# Mutating a minibinder against a BrnT family toxin

A tryptophan, the only one in the target sequence, sat just past the end of a strand at the binding site on this bacterial BrnT family toxin. The designs were 66-residue minibinders. Binding was never measured, and all structures and outcomes here were computed predictions.

Target sequence: MDFEFEWDLEKAGRNIDKHGIAFEEAATLFAIDPNSITLLDPRGDFGEERYIEIGFSDRGRLLVVVYTERNECIRIISARRPTPQEARHYDQG

Starting binder: ERSLVGAIIDIYENGRYVGVAVILDVLEVDEEFDTLYLEIRELLFDADGNRARLYERRIPLFRRRR

Modelled complex:
Amino acid sequence: MDFEFEWDLEKAGRNIDKHGIAFEEAATLFAIDPNSITLLDPRGDFGEERYIEIGFSDRGRLLVVVYTERNECIRIISARRPTPQEARHYDQG
Amino acid sequence: ERSLVGAIIDIYENGRYVGVAVILDVLEVDEEFDTLYLEIRELLFDADGNRARLYERRIPLFRRRR
């Protein structure tokens, strides 16, 4: 299982300013949480689907990571803490 | 007691955080050698700060004292 991750540095900086979450931390979710949940983001457009991953980061907090995937490369778009509804998705499985 | 499986290890190079590893399994190597291996999953960040790679590999633990 080999993946590459990429992101825009300016977006990553804005994500820290807005949500307090570094994209580096967001990427750890994919390495360390075997129970993460993948959902199709309904805001995805025809031609490029967006996904939502809900799971724990290496800092032990539950995150919601929005990303796209192509050719085993994940491009992180945003990362934030879940709403109560999203947290329930993780707990329910 | 517990095993090493599931342990999370921070990776540093020259004092800089460069990634994280998770121990997936502890394997006994060929019985010809008295060697154990850790199967790990590593996430390593690029020096440019906007890329990372996630992959699995084995690393040996030490060999025998005898």
């Amino acid at each position: 299982m080999d993946f590459e991750f990429e992101w825009d540095l300016e977006k990553a900086g804005r994500n820290i300013d807005k949500h307090g979450i570094a994209f580096e931390e967001a990427a750890t979710l994919f390495a360390i949480d075997p129970n993460s949940i993948t959902l199709l983001d309904p805001r995805g457009d025809f031609g490029e689907e967006r996904y939502i991953e809900i799971g724990f980061s290496d800092r032990g907090r539950l995150l919601v990571v929005v990303y796209t995937e192509r050719n085993e490369c994940i491009r992180i778009i945003s990362a934030r803490r879940p709403t109560p509804q999203e947290a329930r998705h993780y707990d329910q499985g | 007691e517990r095993s090493l499986v599931g342990a999370i290890i921070d990776i540093y190079e020259n004092g800089r955080y460069v990634g994280v590893a998770v121990i997936l399994d502890v394997l006994e190597v060929d019985e010809e050698f008295d060697t154990l291996y850790l199967e790990i999953r590593e996430l390593l960040f690029d020096a440019d700060g906007n890329r990372a790679r996630l992959y699995e590999r084995r690393i040996p633990l030490f060999r025998r004292r005898r």

The binder's fourth strand and the loop before it formed backbone hydrogen bonds with target Phe3, Phe5 and that tryptophan, Trp7. Binder side chains also met the acidic Glu4 and Glu6 on the target's strand and covered its helical surface from Glu24 to Ile32. Each round began from the best design so far, and mutations were carried forward only where stated.

## Round 1

The first variant combined Gly49→Ala, Arg51→Lys and Leu54→Lys. Binder Gly49 had made a backbone hydrogen bond to target Trp7, Arg51 had formed salt bridges with Glu4 and Glu6, and Leu54 had nestled among Phe3, Phe5, Phe30 and Ala31.

Predicted affinity turned out far lower, with no reliable binding pose. Placing a charged lysine among three phenylalanines was a plausible cause, although it was not tested alone.

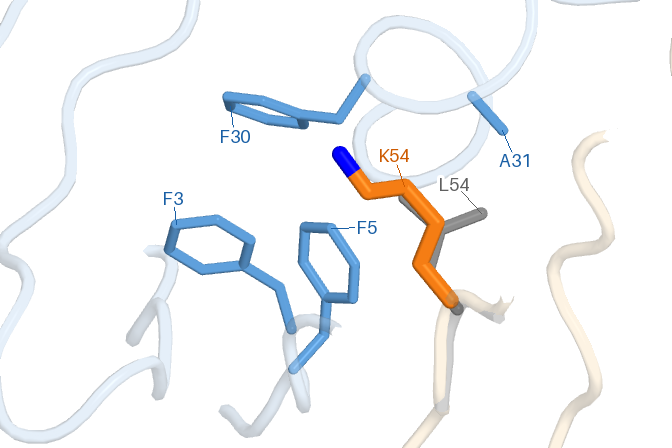
Leu54→Lys, with the old side chain gray, the new one orange, and target Phe3, Phe5, Phe30 and Ala31 blue. Here and below, any dashes link polar atoms that lie close in one sampled model; a bond that most other predictions lack is treated as absent in the text.

## Round 2

Here Arg51→Leu and Leu54→Val were examined, replacing the binder residues that met the target's glutamate pair and phenylalanine cluster, respectively. Modelled binding was greatly diminished, and the binder's placement became uncertain. Leucine cannot form salt bridges and valine has a shorter reach, so either mutation could have contributed.

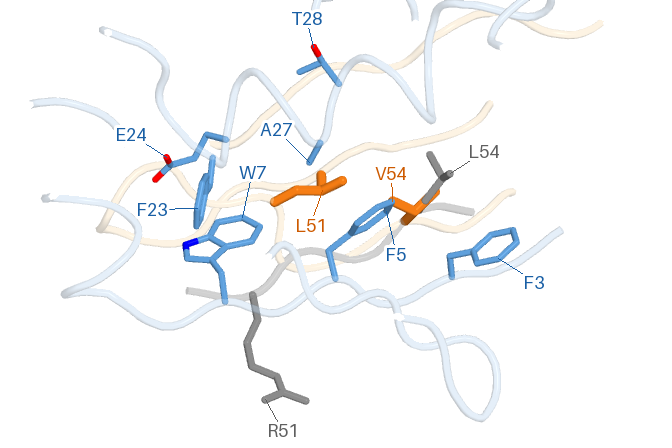
Leu54→Val and Arg51→Leu, overlaid on the earlier pose, with target Phe3, Phe5 and Trp7.

## Round 3

Leu24→Arg and Glu56→Thr were evaluated together. Binder Leu24 had lacked a consistent target contact, while Glu56 had grazed target Met1 and Asp2. The prediction was favorable, and both were carried forward.

Arg24 hydrogen-bonded to the backbone of target Ala31 and rested against Pro34, and Thr56 hydrogen-bonded to Asp2. Binder Arg41 switched its hydrogen bond from target Ala31 to Phe30, and Tyr17 lost its bond to target Asp58. The gain may have come from the new bonds, or from removing a negative charge near Asp2.

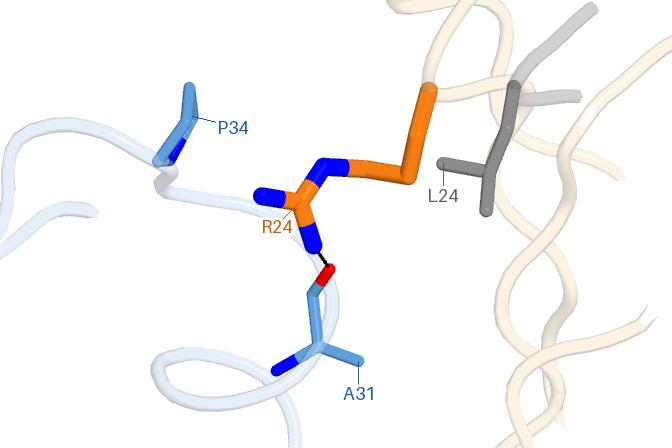
Leu24→Arg with target Ala31 and Pro34.

## Round 4

Two changes were made: Arg41→Tyr and Phe45→Leu. Binder Arg41 had bonded to the backbone of target Phe30 and touched Ala31, while Phe45 had lain against Trp7 and Glu24. The computed outcome was a steep decline, without a dependable complex. A rigid tyrosine may have fitted poorly beside the helix, and leucine offered Trp7 no aromatic face.

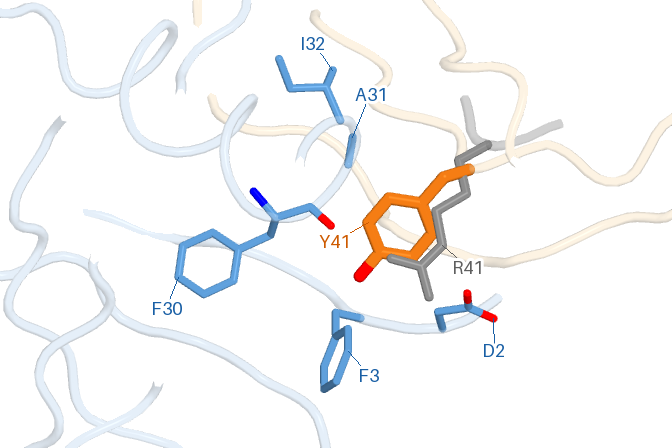
Arg41→Tyr, overlaid on the earlier pose, with target Phe30, Ala31 and Ile32.

## Round 5

Gly6→Lys altered a binder position with no regular target partner, and Leu43→Ile altered one touching target Phe5, Ala27 and Thr28. Introducing them sharply lowered predicted affinity and left the pose unresolved. Isoleucine branches closer to the backbone than leucine, which may have spoiled the fit between the target's strand and helix.

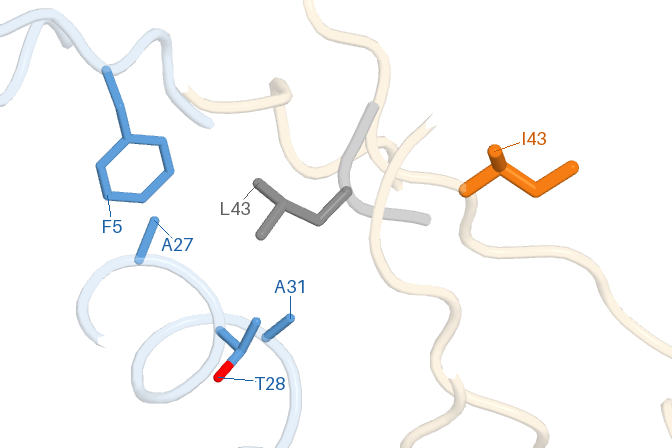
Leu43→Ile, overlaid on the earlier pose, with target Phe5, Ala27, Thr28 and Ala31.

## Round 6

This variant carried Leu43→Val, Gly49→Leu and Ala52→Glu. Binder Leu43 had spanned target Phe5 and the helix, Gly49 had bonded to Trp7, and Ala52 had paired with the Phe5 backbone while touching Phe5 and Trp7.

Given these mutations, the model expected much weaker binding and found no convincing arrangement. Possible causes included a charge against aromatic rings, reduced packing and the loss of a flexible loop glycine.

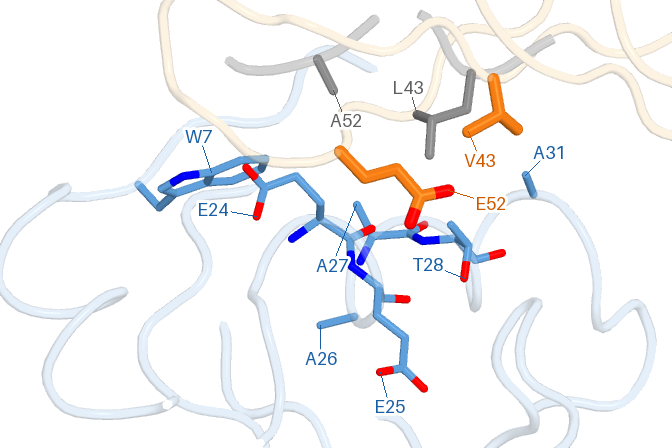
Leu43→Val and Ala52→Glu, overlaid on the earlier pose, with target Trp7, Glu24, Ala27 and Thr28.

## Round 7

Leu54→Val was paired with Tyr55→Leu. Binder Leu54 had shared backbone bonds with target Asp2 and Phe3 and touched Phe3 and Ala31, while Tyr55 had leaned on Met1. Computed affinity turned out far lower.

Val54 kept the Phe3 backbone bond and touched Phe3 and Phe5, but no longer reached Ala31. Leu55 met Asp2, and binder Arg41 swung from target Phe30 to Met1. Together these shifts suggested a loosened hold on the helix.

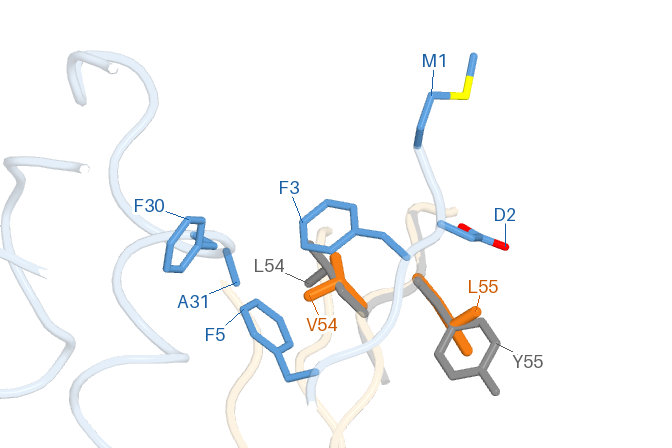
Leu54→Val and Tyr55→Leu with target Met1, Asp2, Phe3, Phe5 and Ala31.

## Round 8

Here Arg51→Tyr and Ala52→Phe were examined. Binder Arg51 had paired with target Glu4 and Glu6, and Ala52 had sat against Phe5 and Trp7. Predicted binding was severely diminished, and no trustworthy pose emerged. Tyrosine removed the complementary charge, and phenylalanine probably crowded a space suited to a methyl group.

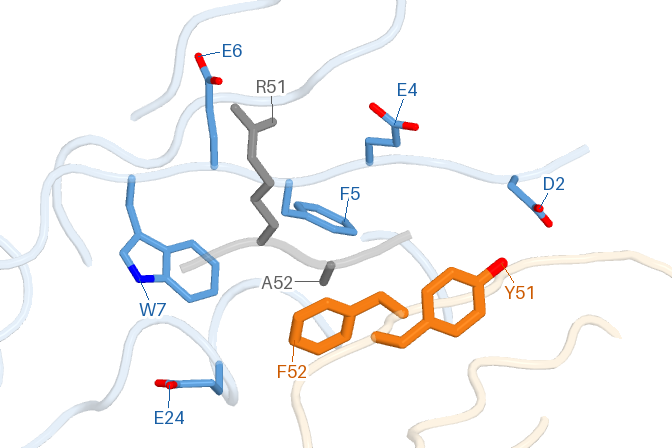
Ala52→Phe and Arg51→Tyr with target Glu4, Phe5, Glu6 and Trp7.

## Round 9

Leu43→Arg and Phe45→Tyr were evaluated next. The binder's leucine had contacted target Phe5, Ala27 and Thr28, and its phenylalanine Trp7 and Glu24. The prediction was strongly unfavorable, with no settled interface. Arginine would have brought charge into a largely nonpolar contact, though the added tyrosine hydroxyl could also have interfered.

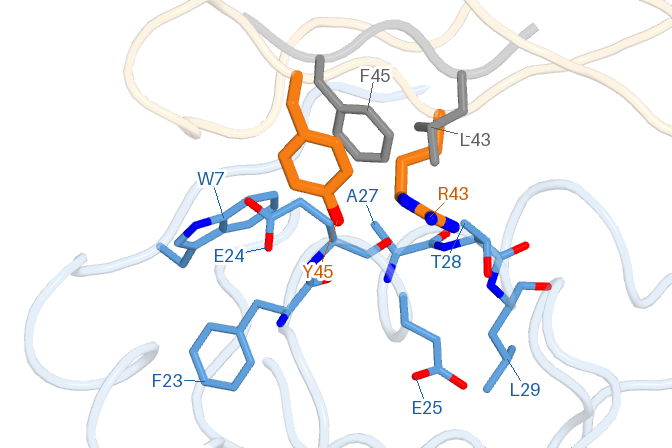
Leu43→Arg and Phe45→Tyr, overlaid on the earlier pose, with target Trp7, Glu24, Ala27 and Thr28.

## Round 10

Three changes were made: Val22→Ser, Arg41→Tyr and Phe45→Met. Binder Val22 had touched target Ile32, Arg41 had engaged Phe30 and Ala31, and Phe45 had met Trp7 and Glu24. The modelled outcome was a large decline, with contacts too uncertain to read. Serine may have weakened the hydrophobic contact with Ile32, but the other two positions had also been mutated in round 4, with a similar result.

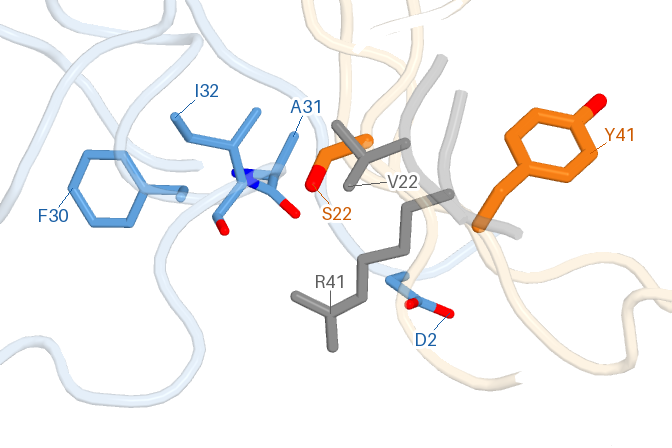
Arg41→Tyr and Val22→Ser, overlaid on the earlier pose, with target Phe30, Ala31 and Ile32.

## Round 11

Val20→Leu came with Glu42→Ile. Binder Val20 had only brushed target Thr28, and Glu42 had made no lasting contact. Introducing the pair raised predicted affinity, and both were kept.

Leu20 lay against target Thr28 and Asp58, plausibly because its extra length closed a gap. Ile42 stayed off the interface, although its preference for strands might have steadied the binder's sheet. Elsewhere, binder Thr56 gained a hydrogen bond to the target's Met1 backbone, and Arg57 a salt bridge with Asp2.

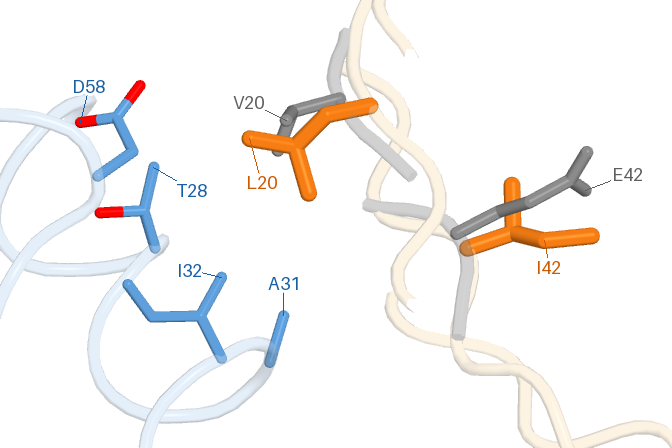
Val20→Leu and Glu42→Ile with target Thr28, Ala31, Ile32 and Asp58.

## Round 12

The mutations were Arg41→Met and Leu54→Phe. Binder Arg41 had bonded to the target's Phe30 backbone and touched Ala31, while Leu54 had occupied the phenylalanine cluster. Given these changes, the model expected greatly diminished binding.

Met41 still touched Ala31 but lost the hydrogen bond, and Phe54 retained all of leucine's partners. The missing bond or strain from the larger ring may have mattered, but the contacts changed little for so large a drop.

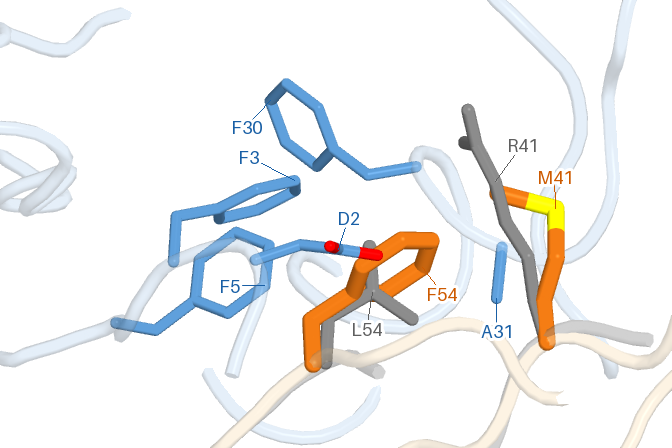
Leu54→Phe and Arg41→Met with target Phe3, Phe5, Phe30 and Ala31.

## Round 13

Arg41→Tyr, Arg51→Trp and Arg53→Glu replaced three binder arginines. The first had engaged target Phe30 and Ala31, the second Glu4 and Glu6, and the third Glu4. Predicted affinity turned out much lower, and the binder could not be placed reliably. Removing three positive charges and adding a negative one probably suited this acidic site poorly.

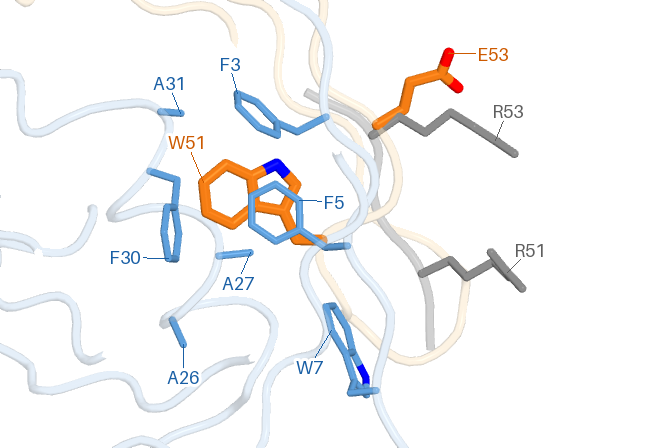
Arg51→Trp and Arg53→Glu, overlaid on the earlier pose, with target Phe3, Phe5 and Trp7.

## Round 14

Here Arg41→Tyr and Ala52→Arg were examined. Binder Arg41 had met target Phe30 and Ala31, and Ala52 had both bonded to and rested on Phe5. Computed binding was heavily diminished, leaving no credible pose. As in rounds 6 and 8, a larger residue at position 52 may have obstructed strand pairing, although tyrosine at 41 remained a competing explanation.

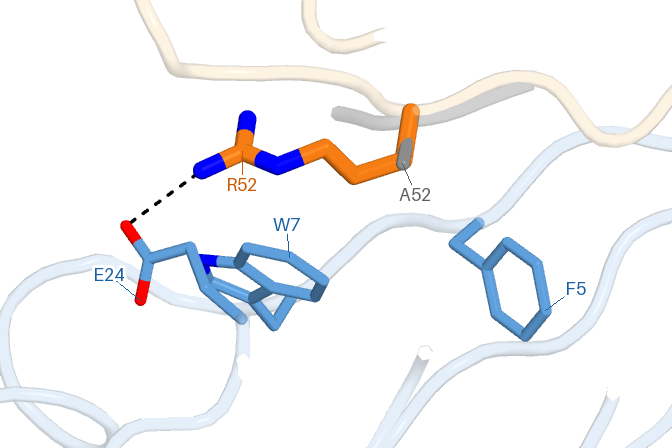
Ala52→Arg with target Phe5, Trp7 and Glu24.

## Round 15

Gly6→Lys and Ile23→Phe were evaluated at two binder positions without persistent target contacts. The prediction was favorable, and both joined the best design so far.

Neither new residue engaged the target. Binder Arg24 lost its bond to target Ala31, and Leu54 its packing against Phe3, so the contacts did not explain the gain. The tolerance of Lys6 here did point to Leu43→Ile as the likelier problem in round 5.

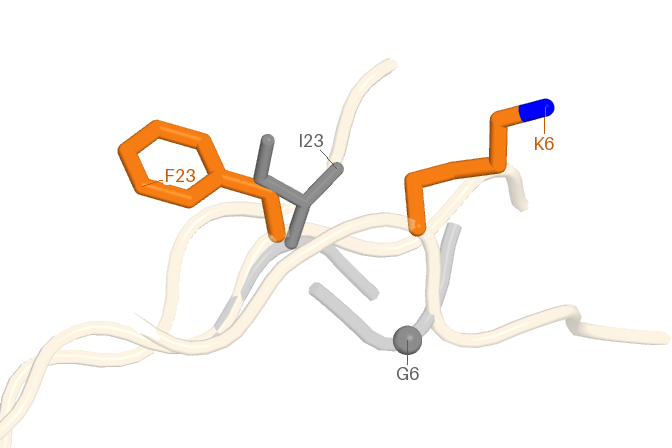
Gly6→Lys and Ile23→Phe, with no target residue near enough to draw.

## Round 16

Two changes were made: Val22→Trp and Thr56→Gly. Binder Val22 had touched target Ala31 and Ile32, and Thr56 had hydrogen-bonded to Met1 and Asp2. The predicted outcome was a large decline.

Trp22 met Ile32 and Pro34, and Gly56 bonded to Met1 and Asp2 through its backbone. Binder Leu54 regained target Phe3, but Ile8 lost Ile32 and Tyr55 lost Asp2. The bulky indole may have displaced Ile8, while glycine may have loosened the fourth strand.

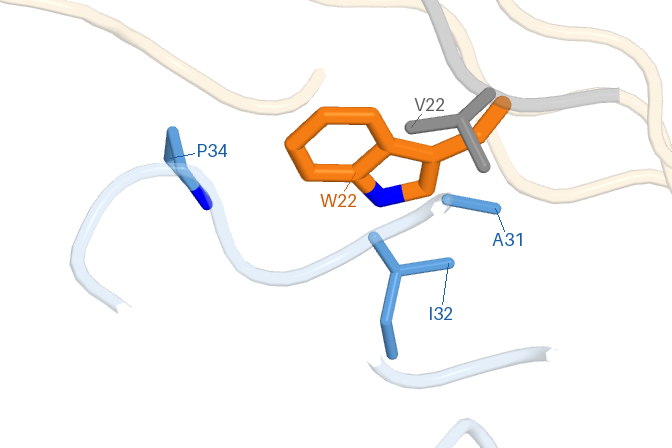
Val22→Trp with target Ala31, Ile32 and Pro34.

## Round 17

Arg24→Gln changed the binder residue resting on target Pro34, and Phe45→Lys the one against Trp7 and Glu24. Introducing them greatly lowered modelled affinity, with no well-defined complex. Lysine could in principle have paired with Glu24, but losing the ring beside Trp7, or the arginine at 24, apparently outweighed any such benefit.

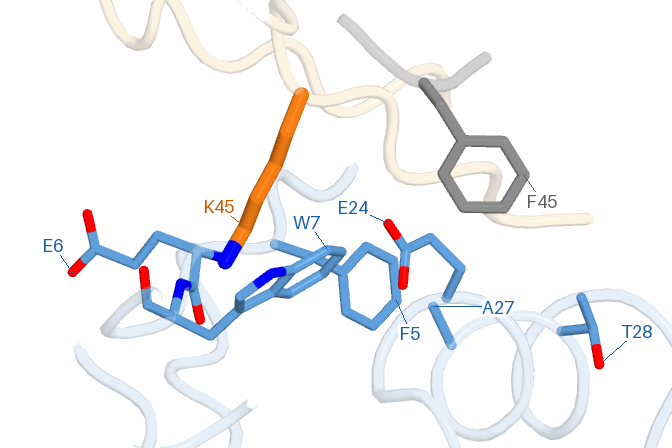
Phe45→Lys, overlaid on the earlier pose, with target Trp7 and Glu24.

## Round 18

This variant combined Leu43→Val, Asn50→Ala and Thr56→Val. Binder Leu43 had touched target Phe5, Ala27, Thr28 and Ala31, Asn50 had lain against Trp7 and Leu9, and Thr56 had bonded to Met1 and Asp2. Given these mutations, the model expected weaker binding.

Val43 merely skimmed Ala31. Ala50 kept the Leu9 contact and a backbone bond to Trp7, but both it and binder Phe45 stopped packing against that tryptophan. Val56 bonded only to Met1. The thinner packing probably outweighed the contacts that binder Arg24 and Leu54 regained with target Ala31 and Phe3.

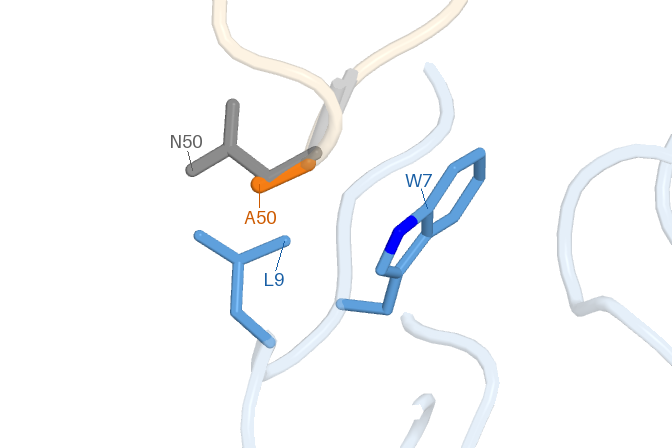
Asn50→Ala with target Trp7 and Leu9.

## Round 19

The mutations were Leu4→Arg, Phe33→Tyr and Arg41→Lys. Of these binder residues, only Arg41 had steadily engaged the target, touching Ala31 and bonding to the Phe30 and Ala31 backbones. Predicted affinity turned out higher, and all three were kept.

Lys41 touched Ala31 without those bonds, Arg4 and Tyr33 remained off the interface, and binder Arg24 gained a bond to the target's Ile32 backbone. That bond, or added positive charge toward an acidic site, may have helped, but no mutation could be credited alone.

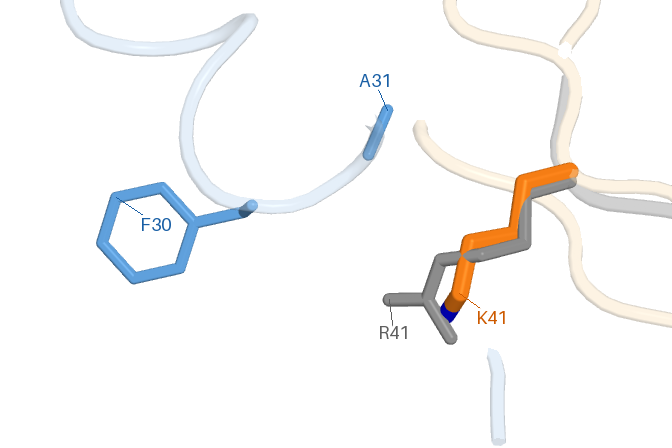
Arg41→Lys with target Phe30 and Ala31.

## The resulting design

The round 19 variant was the best overall, with predicted binding far better than at the start. It carried Leu4→Arg, Gly6→Lys, Val20→Leu, Ile23→Phe, Leu24→Arg, Phe33→Tyr, Arg41→Lys, Glu42→Ile and Glu56→Thr.

Final binder: ERSRVKAIIDIYENGRYVGLAVFRDVLEVDEEYDTLYLEIKILLFDADGNRARLYTRRIPLFRRRR

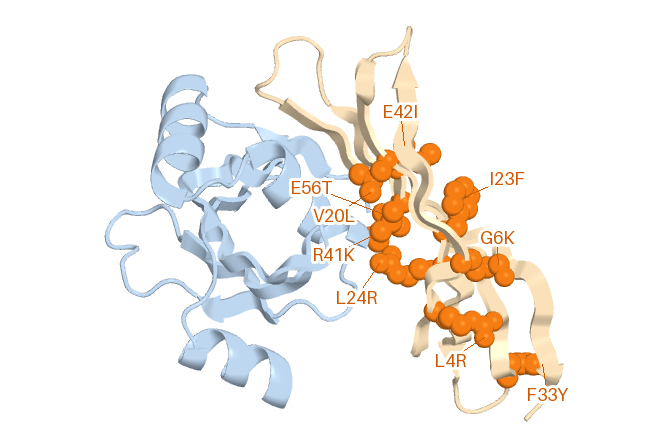
The whole final complex, with the target pale blue, the binder pale orange, and side chains that differ from the start as orange spheres.

## What this target wanted from a binder

The predictions favored a binder strand and loop paired with the target's backbone, through binder positions 54, 52 and 50 opposite target Phe3, Phe5 and Trp7. Because mutations always came in groups, the side-chain preferences were inferences.

At the center, the favored binder residues were Leu43 between target Phe5 and the helix, Leu54 in the phenylalanine cluster, a small Ala52 against Phe5, and Phe45, Gly49 and Asn50 around Trp7. The binder's aliphatic Ile8, Leu20 and Val22 covered target Thr28, Ala31 and Ile32.

Around the rim, the predictions favored positive charges and hydrogen-bonding groups: Arg51 facing target Glu4 and Glu6, Thr56 and Arg57 at target Asp2, Arg24 at the backbone of the helix end, and arginine or lysine at binder position 41.

They argued against charged or beta-branched residues at binder positions 43 and 54, extra bulk at 22, 52 or 54, replacing Phe45, and removing the positive charge at 41 or 51. Every variant containing one of those changes was predicted to bind less well.